Tuning a minibinder against an acyl-CoA thioesterase

An exposed β-strand beside a patch of aromatic side chains poses a double chemical problem. The strand's backbone offers hydrogen bonds that require precise alignment, while the rings call for a nonpolar surface of matching shape. The acyl-CoA thioesterase of a Planctomycetaceae bacterium presents such a site, and the binder considered here is a 69-residue minibinder. Every complex described is a computed model, so the structures and binding outcomes are predictions rather than measurements.

The target sequence is: MAETFKTTKRVEFRDTDAAGIMHFSTYFTYMEEAEHELLRSLGTSVVVANEEHSLSWPRVAATAQYTGPVRFEDELEIEISISRLGTSSVTYQHAFSVAGKPVASGSITTVFCKITPSQAPTAQEIPAELRTQLESYLQHSTNE

The starting binder sequence is: GYYPVAVEQLDEDRYVEFEILDDDDYKALLKAIFDRDGDEMTMDATEYFADSLEEAYELFLELLEEVKQ

Structure prediction before any mutation:
Amino acid sequence: MAETFKTTKRVEFRDTDAAGIMHFSTYFTYMEEAEHELLRSLGTSVVVANEEHSLSWPRVAATAQYTGPVRFEDELEIEISISRLGTSSVTYQHAFSVAGKPVASGSITTVFCKITPSQAPTAQEIPAELRTQLESYLQHSTNE
Amino acid sequence: GYYPVAVEQLDEDRYVEFEILDDDDYKALLKAIFDRDGDEMTMDATEYFADSLEEAYELFLELLEEVKQ
């Protein structure tokens, strides 16, 4: 069964330009924050650290598109699904709406990595329990 | 955080904005193309990952030259 994760953001003054239109870069901030909320809902975090290293989800690609402006004070509804779940990577799809009307979309690809001080990040296989949880958001073709 | 580095007019109906993302271990260049079609404005943005702030700025200069041609 494919699920979606839903959250909302109120567009704040700091997120807008002088005309009251949301800056394009804010979509990326909101997508990142919504991803963090999804991970928290699964009982984890975007970063899990100990004394020797951290495990985290660095972003390696993102896009955003809109067909019209989002304005100061709008309640932006964000719906997340997963379009691809690899060995170490996840691609999240974000659907944005205001009062139920679609206004924008975006995509973020992240990679599960071990980060050790003074070393380059190293991709890690997604833990089985977490993979099972992420799979409930994975959008599939209709099965027979 | 994000900071603007350029706005460039492409033609009568289109312009591009560039911003750099500079957070702890994450650097990127954002490129957004805005397109006016009648009374509608659309936007398409892409994030380009960089290993350092220097690389993000070098990528900005490269992409800026491409849009001017």

On the target, a helix displays F24, S25, Y27 and F28, and a strand runs from V60 to Y66, with R59 in the loop before it and T67 in the loop after. The binder lays its fourth strand alongside, so that its M43, A45 and E47 form backbone hydrogen bonds with target Y66, A64 and A62, respectively. Side chains from the binder's second, third and fourth strands gather around target F24. Every swap is in the binder, and each variant is built on and compared with the current lead, initially the starting design.

The first variant carries T42L, and predicted binding goes down sharply. In the current lead, T42 sits on the fourth strand against target T67, whereas with leucine no reliable bound arrangement emerges. Threonine is compact and branches at its β-carbon, which suits a strand, and the longer leucine may fit this position poorly.

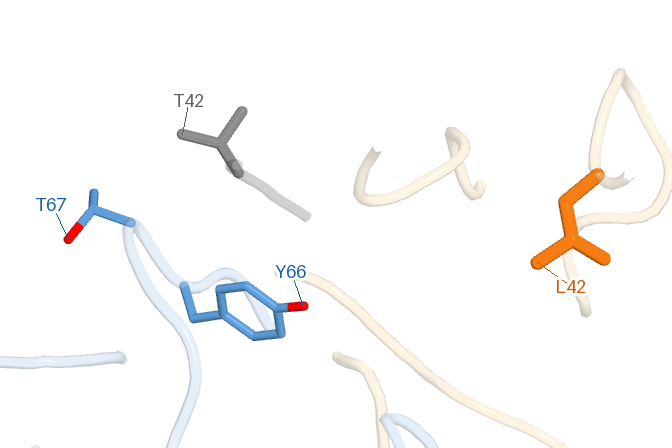
T42L is overlaid on the earlier design's pose near target Y66 and T67, with the old side chain gray, the new one orange and target residues blue. Dashes in these pictures mark polar contacts in a single prediction; some don't hold up in repeat predictions, and the text doesn't count them.

As far as binding the target goes, T42S+D51F is predicted to be strongly detrimental. Serine removes a methyl group from the residue touching target T67, while phenylalanine replaces a loop aspartate that has no consistent target partner. The complex becomes uncertain, and this pair alone cannot show which swap is responsible.

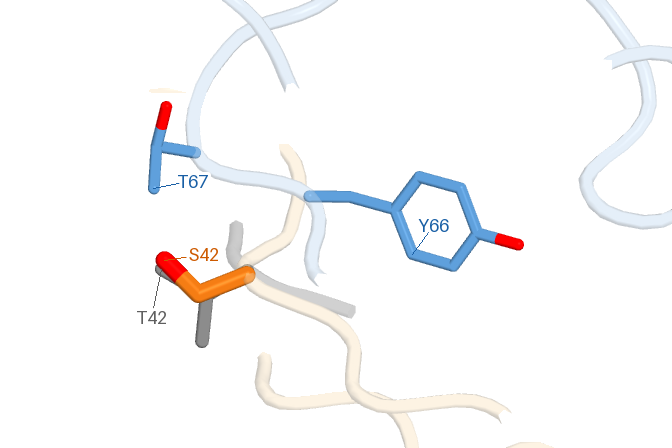
T42S is shown with target Y66 and T67.

Introduced into the binder, F34I gives a predicted affinity that is severely compromised. F34 reaches from the third strand to target F24, and the isoleucine variant cannot be placed on the target with confidence. Both residues are hydrophobic, so the ring's reach or flat shape probably matters.

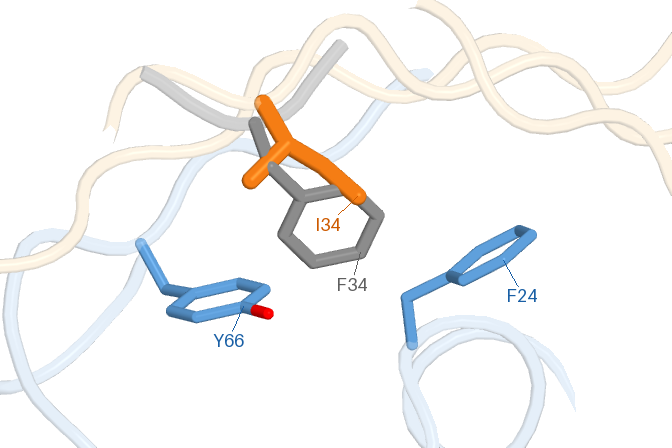
F34I is shown with target F24 and Y66.

Modelled binding with T42S alone worsens greatly. Where threonine rests against target T67, serine leaves no dependable complex, so this swap is enough to cause a large loss without D51F. Leucine and serine both lack threonine's β-branch, which suggests that its shape or strand preference supports the pairing.

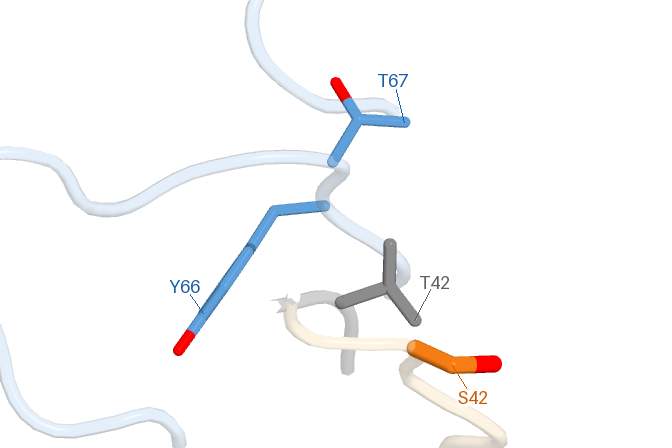
T42S is overlaid on the earlier design's pose beside target Y66 and T67.

With L21Y, predicted binding goes down. L21, on the second strand, only grazes target R59, and tyrosine does the same. The larger side chain gains no closer contact, but the contacts do not explain why it fares worse.

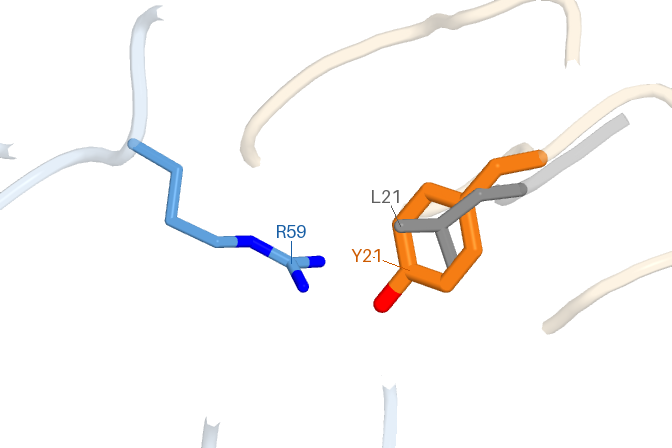
L21Y is shown with target R59.

For binding the target, Y26Q is predicted to be beneficial. The loop tyrosine lies against target R59 and hydrogen bonds to it. Glutamine stays against R59, also meets target P58, and forms a hydrogen bond to the R59 backbone. Its slimmer, flexible side chain may bring a polar group to the main chain more easily than a rigid ring can. This variant becomes the current lead.

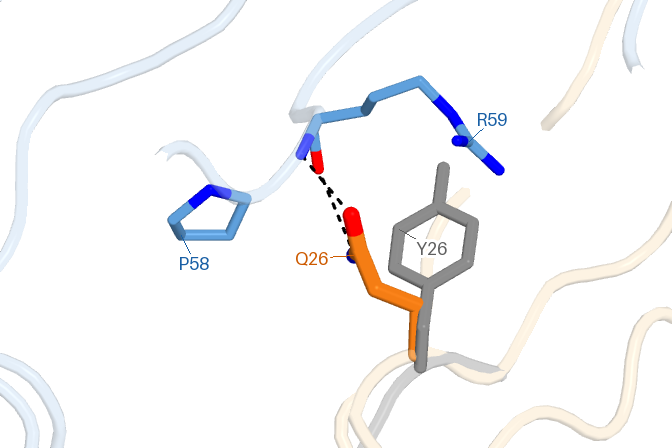
Y26Q is shown with target P58 and R59.

Introduced into this lead, A32G gives a computed affinity that is greatly reduced. A32, on the third strand, touches target F24, and the glycine variant has no trustworthy placement. Glycine removes a methyl group and frees the backbone, but without a clear complex neither effect can be assigned the loss in this sequence.

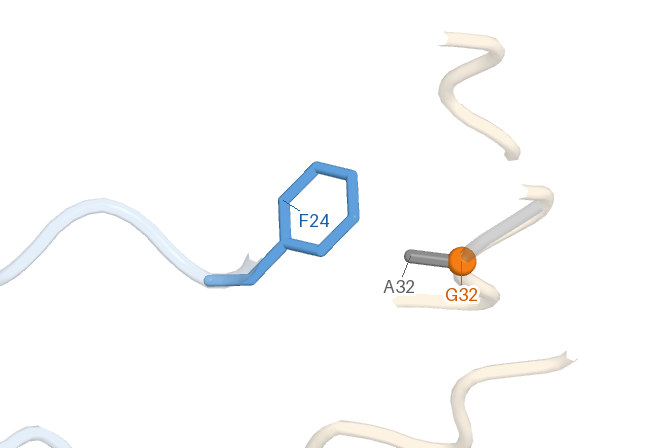
A32G is overlaid on the earlier design's pose beside target F24.

Predicted binding with M41H+F49E worsens sharply. Both positions lie on the fourth strand, where M41 brushes target Y66, T67 and G68, and F49 covers target R59, V60, A61 and A62. After the swaps, the binder's position is uncertain. Losing the broad phenylalanine contact is a plausible cause, although the two effects are not separated here.

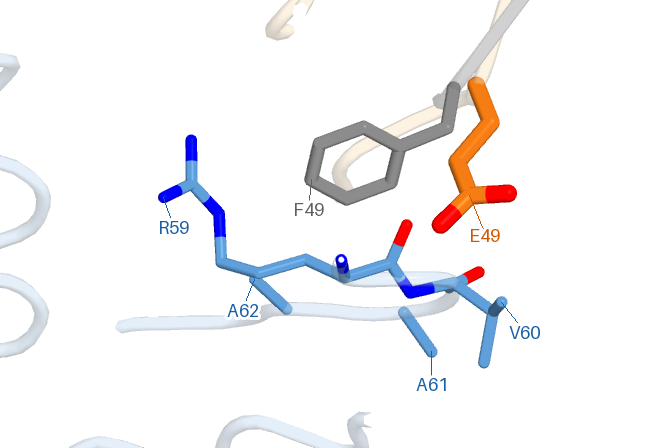
F49E is overlaid on the earlier design's pose with target R59, V60, A61 and A62.

In the case of T46V, expected binding falls steeply. T46, on the fourth strand, lies against target T63, and valine yields no convincing complex. Valine keeps nearly the same size and branching but exchanges a hydroxyl for a methyl. Polarity therefore seems to matter here, even though no particular hydrogen bond accounts for it.

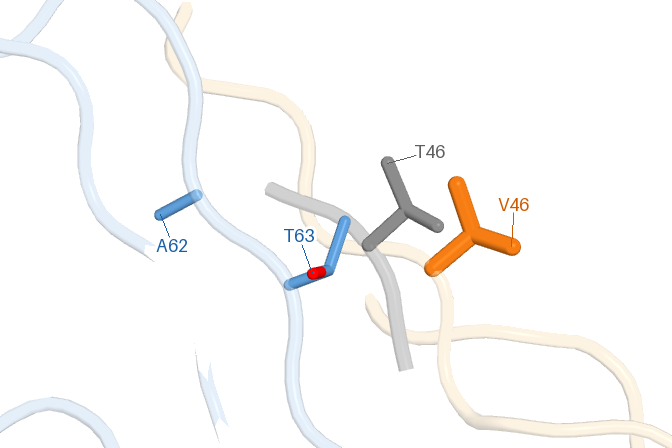
T46V is overlaid on the earlier design's pose with target A62 and T63.

As far as predicted binding goes, E40T+D44E is beneficial. On the fourth strand, E40 has no steady partner, while its replacement lightly touches target T67. Position 44 skims target A64 and Q65 both before and after. These contacts explain little, but threonine and glutamate each favor strands more than the residue they replace, so the pair may steady the binding edge. Neither can be credited alone, and both join Y26Q in the current lead.

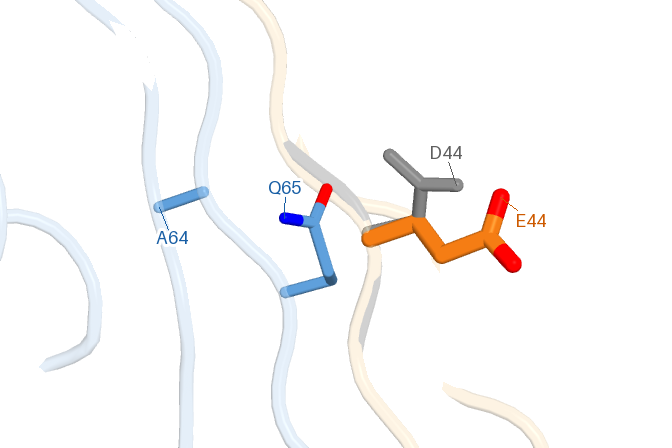
D44E is shown with target A64 and Q65.

Introduced on its own, F49E gives a modelled affinity that is badly compromised. Phenylalanine spans target R59 through A62, whereas glutamate retains only V60. Elsewhere, binder Q26 loses target P58, binder Y2 gains a hydrogen bond to target R59, and binder M43 gains contact with target A64. Binder D23 also no longer sits near the like-charged target E32. These gains apparently cannot make up for replacing a broad nonpolar cover with a carboxylate that prefers water.

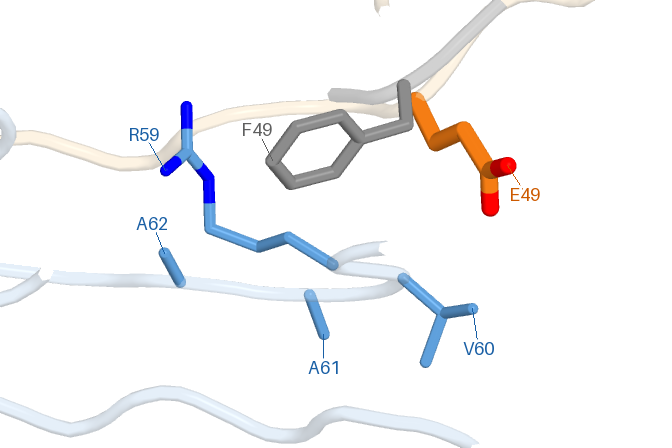
F49E is shown with target R59, V60, A61 and A62.

Binding with E19A+E44T is predicted to worsen greatly. E19, on the second strand, presses against target F24 and hydrogen bonds to target S25, while alanine keeps only a faint touch on F24. Threonine at 44 trades light contacts with target A64 and Q65 for firmer contact with Q65. The losses at 19 look the likelier cause, but neither swap is isolated.

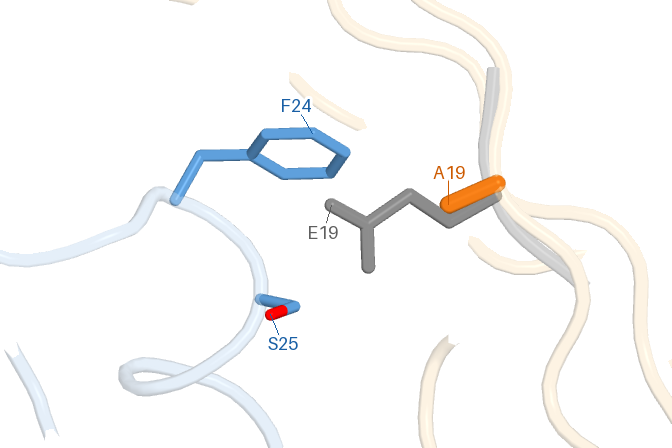
E19A is shown with target F24 and S25.

With E58A, predicted binding stays about where it is. This position belongs to the binder's helix, and neither glutamate nor alanine makes a lasting contact with the target, which probably explains the tolerance. The current lead keeps E58.

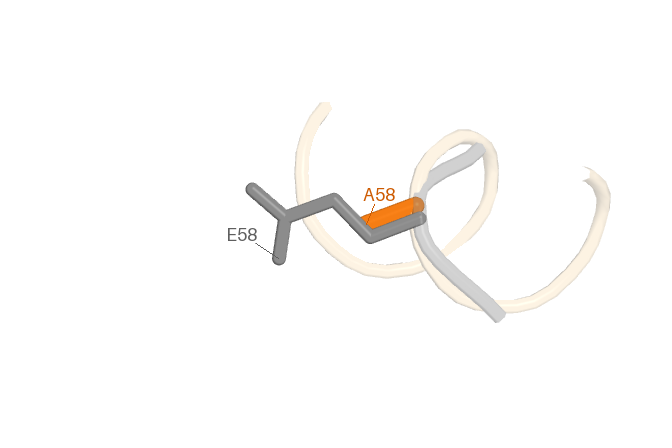
E58A is shown with no target residue near enough to be drawn.

Where binding is concerned, F34L+E44K is computed to be highly detrimental. Leucine gives up the ring's contact with target F24 and just reaches target Y66, while lysine settles against target Q65, which glutamate only skims. Binder M43 gains target A64, but binder A45 loses target F24 and binder E47 loses its salt bridge to target R59. The disturbance thus appears to spread along the interface, and either the missing ring or the reversed charge could contribute.

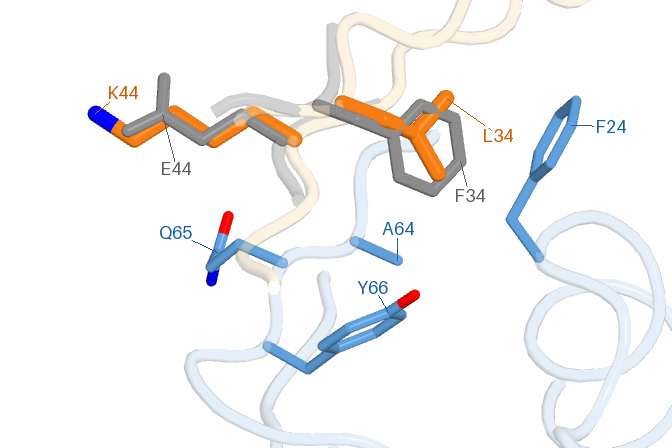
F34L+E44K is shown with target F24, A64, Q65 and Y66.

Placed in the current lead, F34Q gives a far weaker predicted affinity. A polar amide replaces the ring that meets target F24, and no well-defined complex remains. Together with the isoleucine result, this suggests that the position needs a large, flat, nonpolar face.

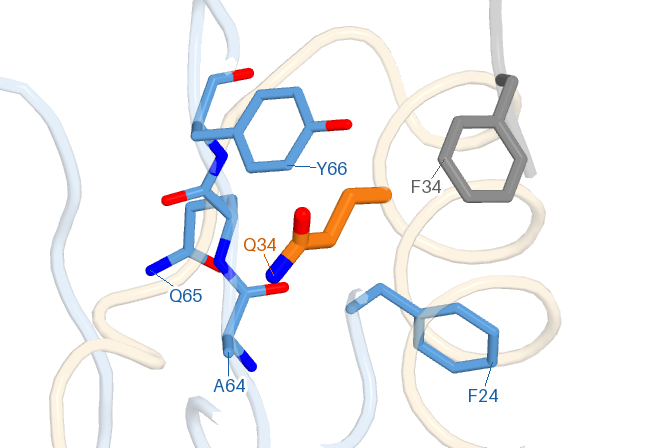
F34Q is overlaid on the earlier design's pose with target F24, A64, Q65 and Y66.

Computed binding with Q26I worsens. Isoleucine still lies against target R59, but loses both the contact with target P58 and the hydrogen bond to the R59 backbone. Binder Y2 picks up a hydrogen bond to R59, and binder D23 is no longer close to target E32, yet the result is a net loss. This supports the inference that glutamine's value lies in how it engages the target loop and its main chain.

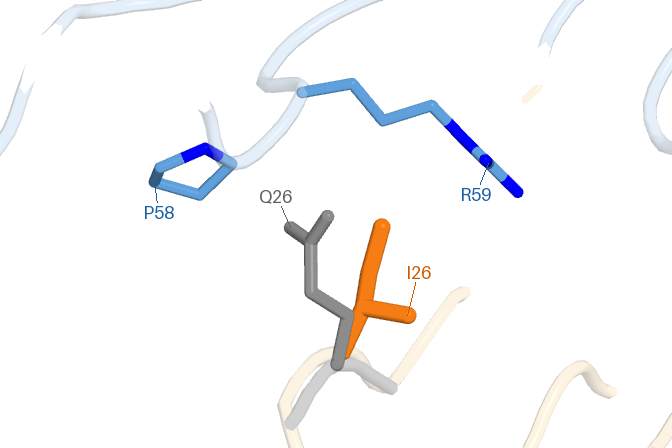
Q26I is shown with target P58 and R59.

For M43E, predicted binding drops a long way. M43 contacts target F24, Q65 and Y66 while its backbone pairs with Y66, and the glutamate variant finds no reliable position. A charge among these rings would probably be costly to strip of water, and might unsettle the backbone pairing too.

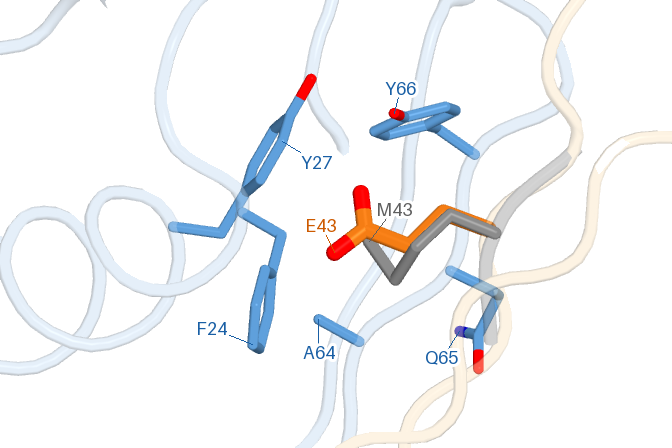
M43E is overlaid on the earlier design's pose with target F24, Y27, A64, Q65 and Y66.

A32G is now tried on the lead containing E40T+D44E, and as far as predicted binding goes, it is beneficial. Alanine rests against target F24 whereas glycine hardly reaches it, so the contacts do not explain the gain. The same swap causes a large predicted loss before E40T+D44E is present. Perhaps a steadier fourth strand lets the binder make use of extra room or flexibility near the ring. The effect of a swap can evidently depend on the surrounding sequence, and A32G enters the current lead.

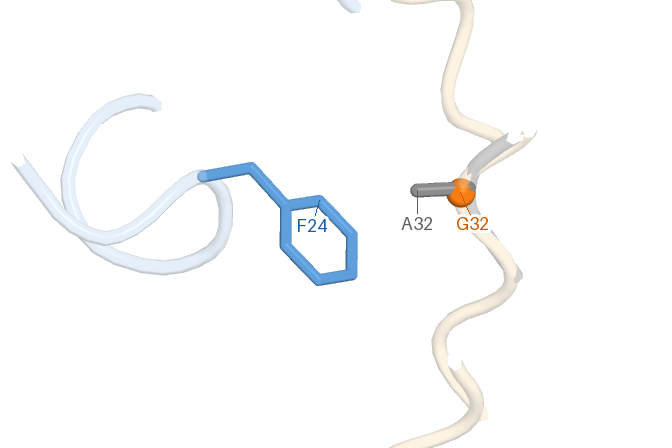
A32G is shown with target F24.

Introduced into the binder, E47Q gives a predicted affinity that is roughly conserved. Both residues contact target F28 and A62 from the fourth strand and keep the backbone hydrogen bond with A62. The earlier salt bridge to target R59 is not among this lead's contacts, which may be why the charge is dispensable. The current lead retains E47.

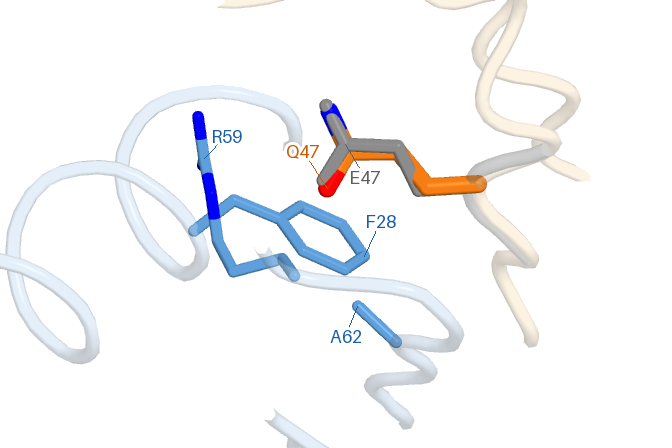
E47Q is shown with target F28, R59 and A62.

The best design overall carries Y26Q+A32G+E40T+D44E. It is predicted to bind far better than the starting design, and its interface is modelled with confidence.

Its sequence is: GYYPVAVEQLDEDRYVEFEILDDDDQKALLKGIFDRDGDTMTMEATEYFADSLEEAYELFLELLEEVKQ

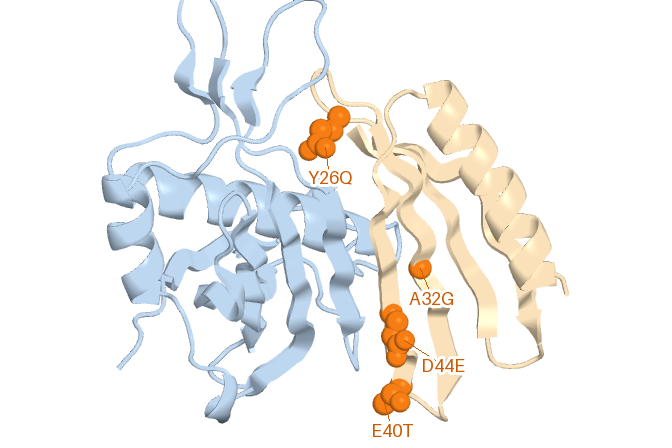
The whole final complex is shown with the target pale blue, the binder pale orange and the side chains that differ from the start as orange spheres.

Against this target, the predictions favor a binder strand that pairs along the exposed edge, with binder M41, M43, A45 and E47 making backbone hydrogen bonds to target G68, Y66, A64 and A62. Along that strand they favor threonine at 42 and 46, opposite target T67 and T63, and the combination of T40 and E44. They also favor nonpolar cover, with binder F34 and M43 on target F24 and binder F49 across target R59 to A62. At the margins, binder Q26 supplies a hydrogen bond to the target R59 backbone, and binder E19, tested only in a pair, supplies one to target S25.

The swaps to avoid are those that put a negative charge at binder 43 or 49, remove the ring at 34, bring tyrosine to 21 or isoleucine to 26, or replace the threonines at 42 and 46, even with close relatives. The charges at binder 47 and 58 appear optional, and glycine at binder 32 is favored only once T40 and E44 are in place.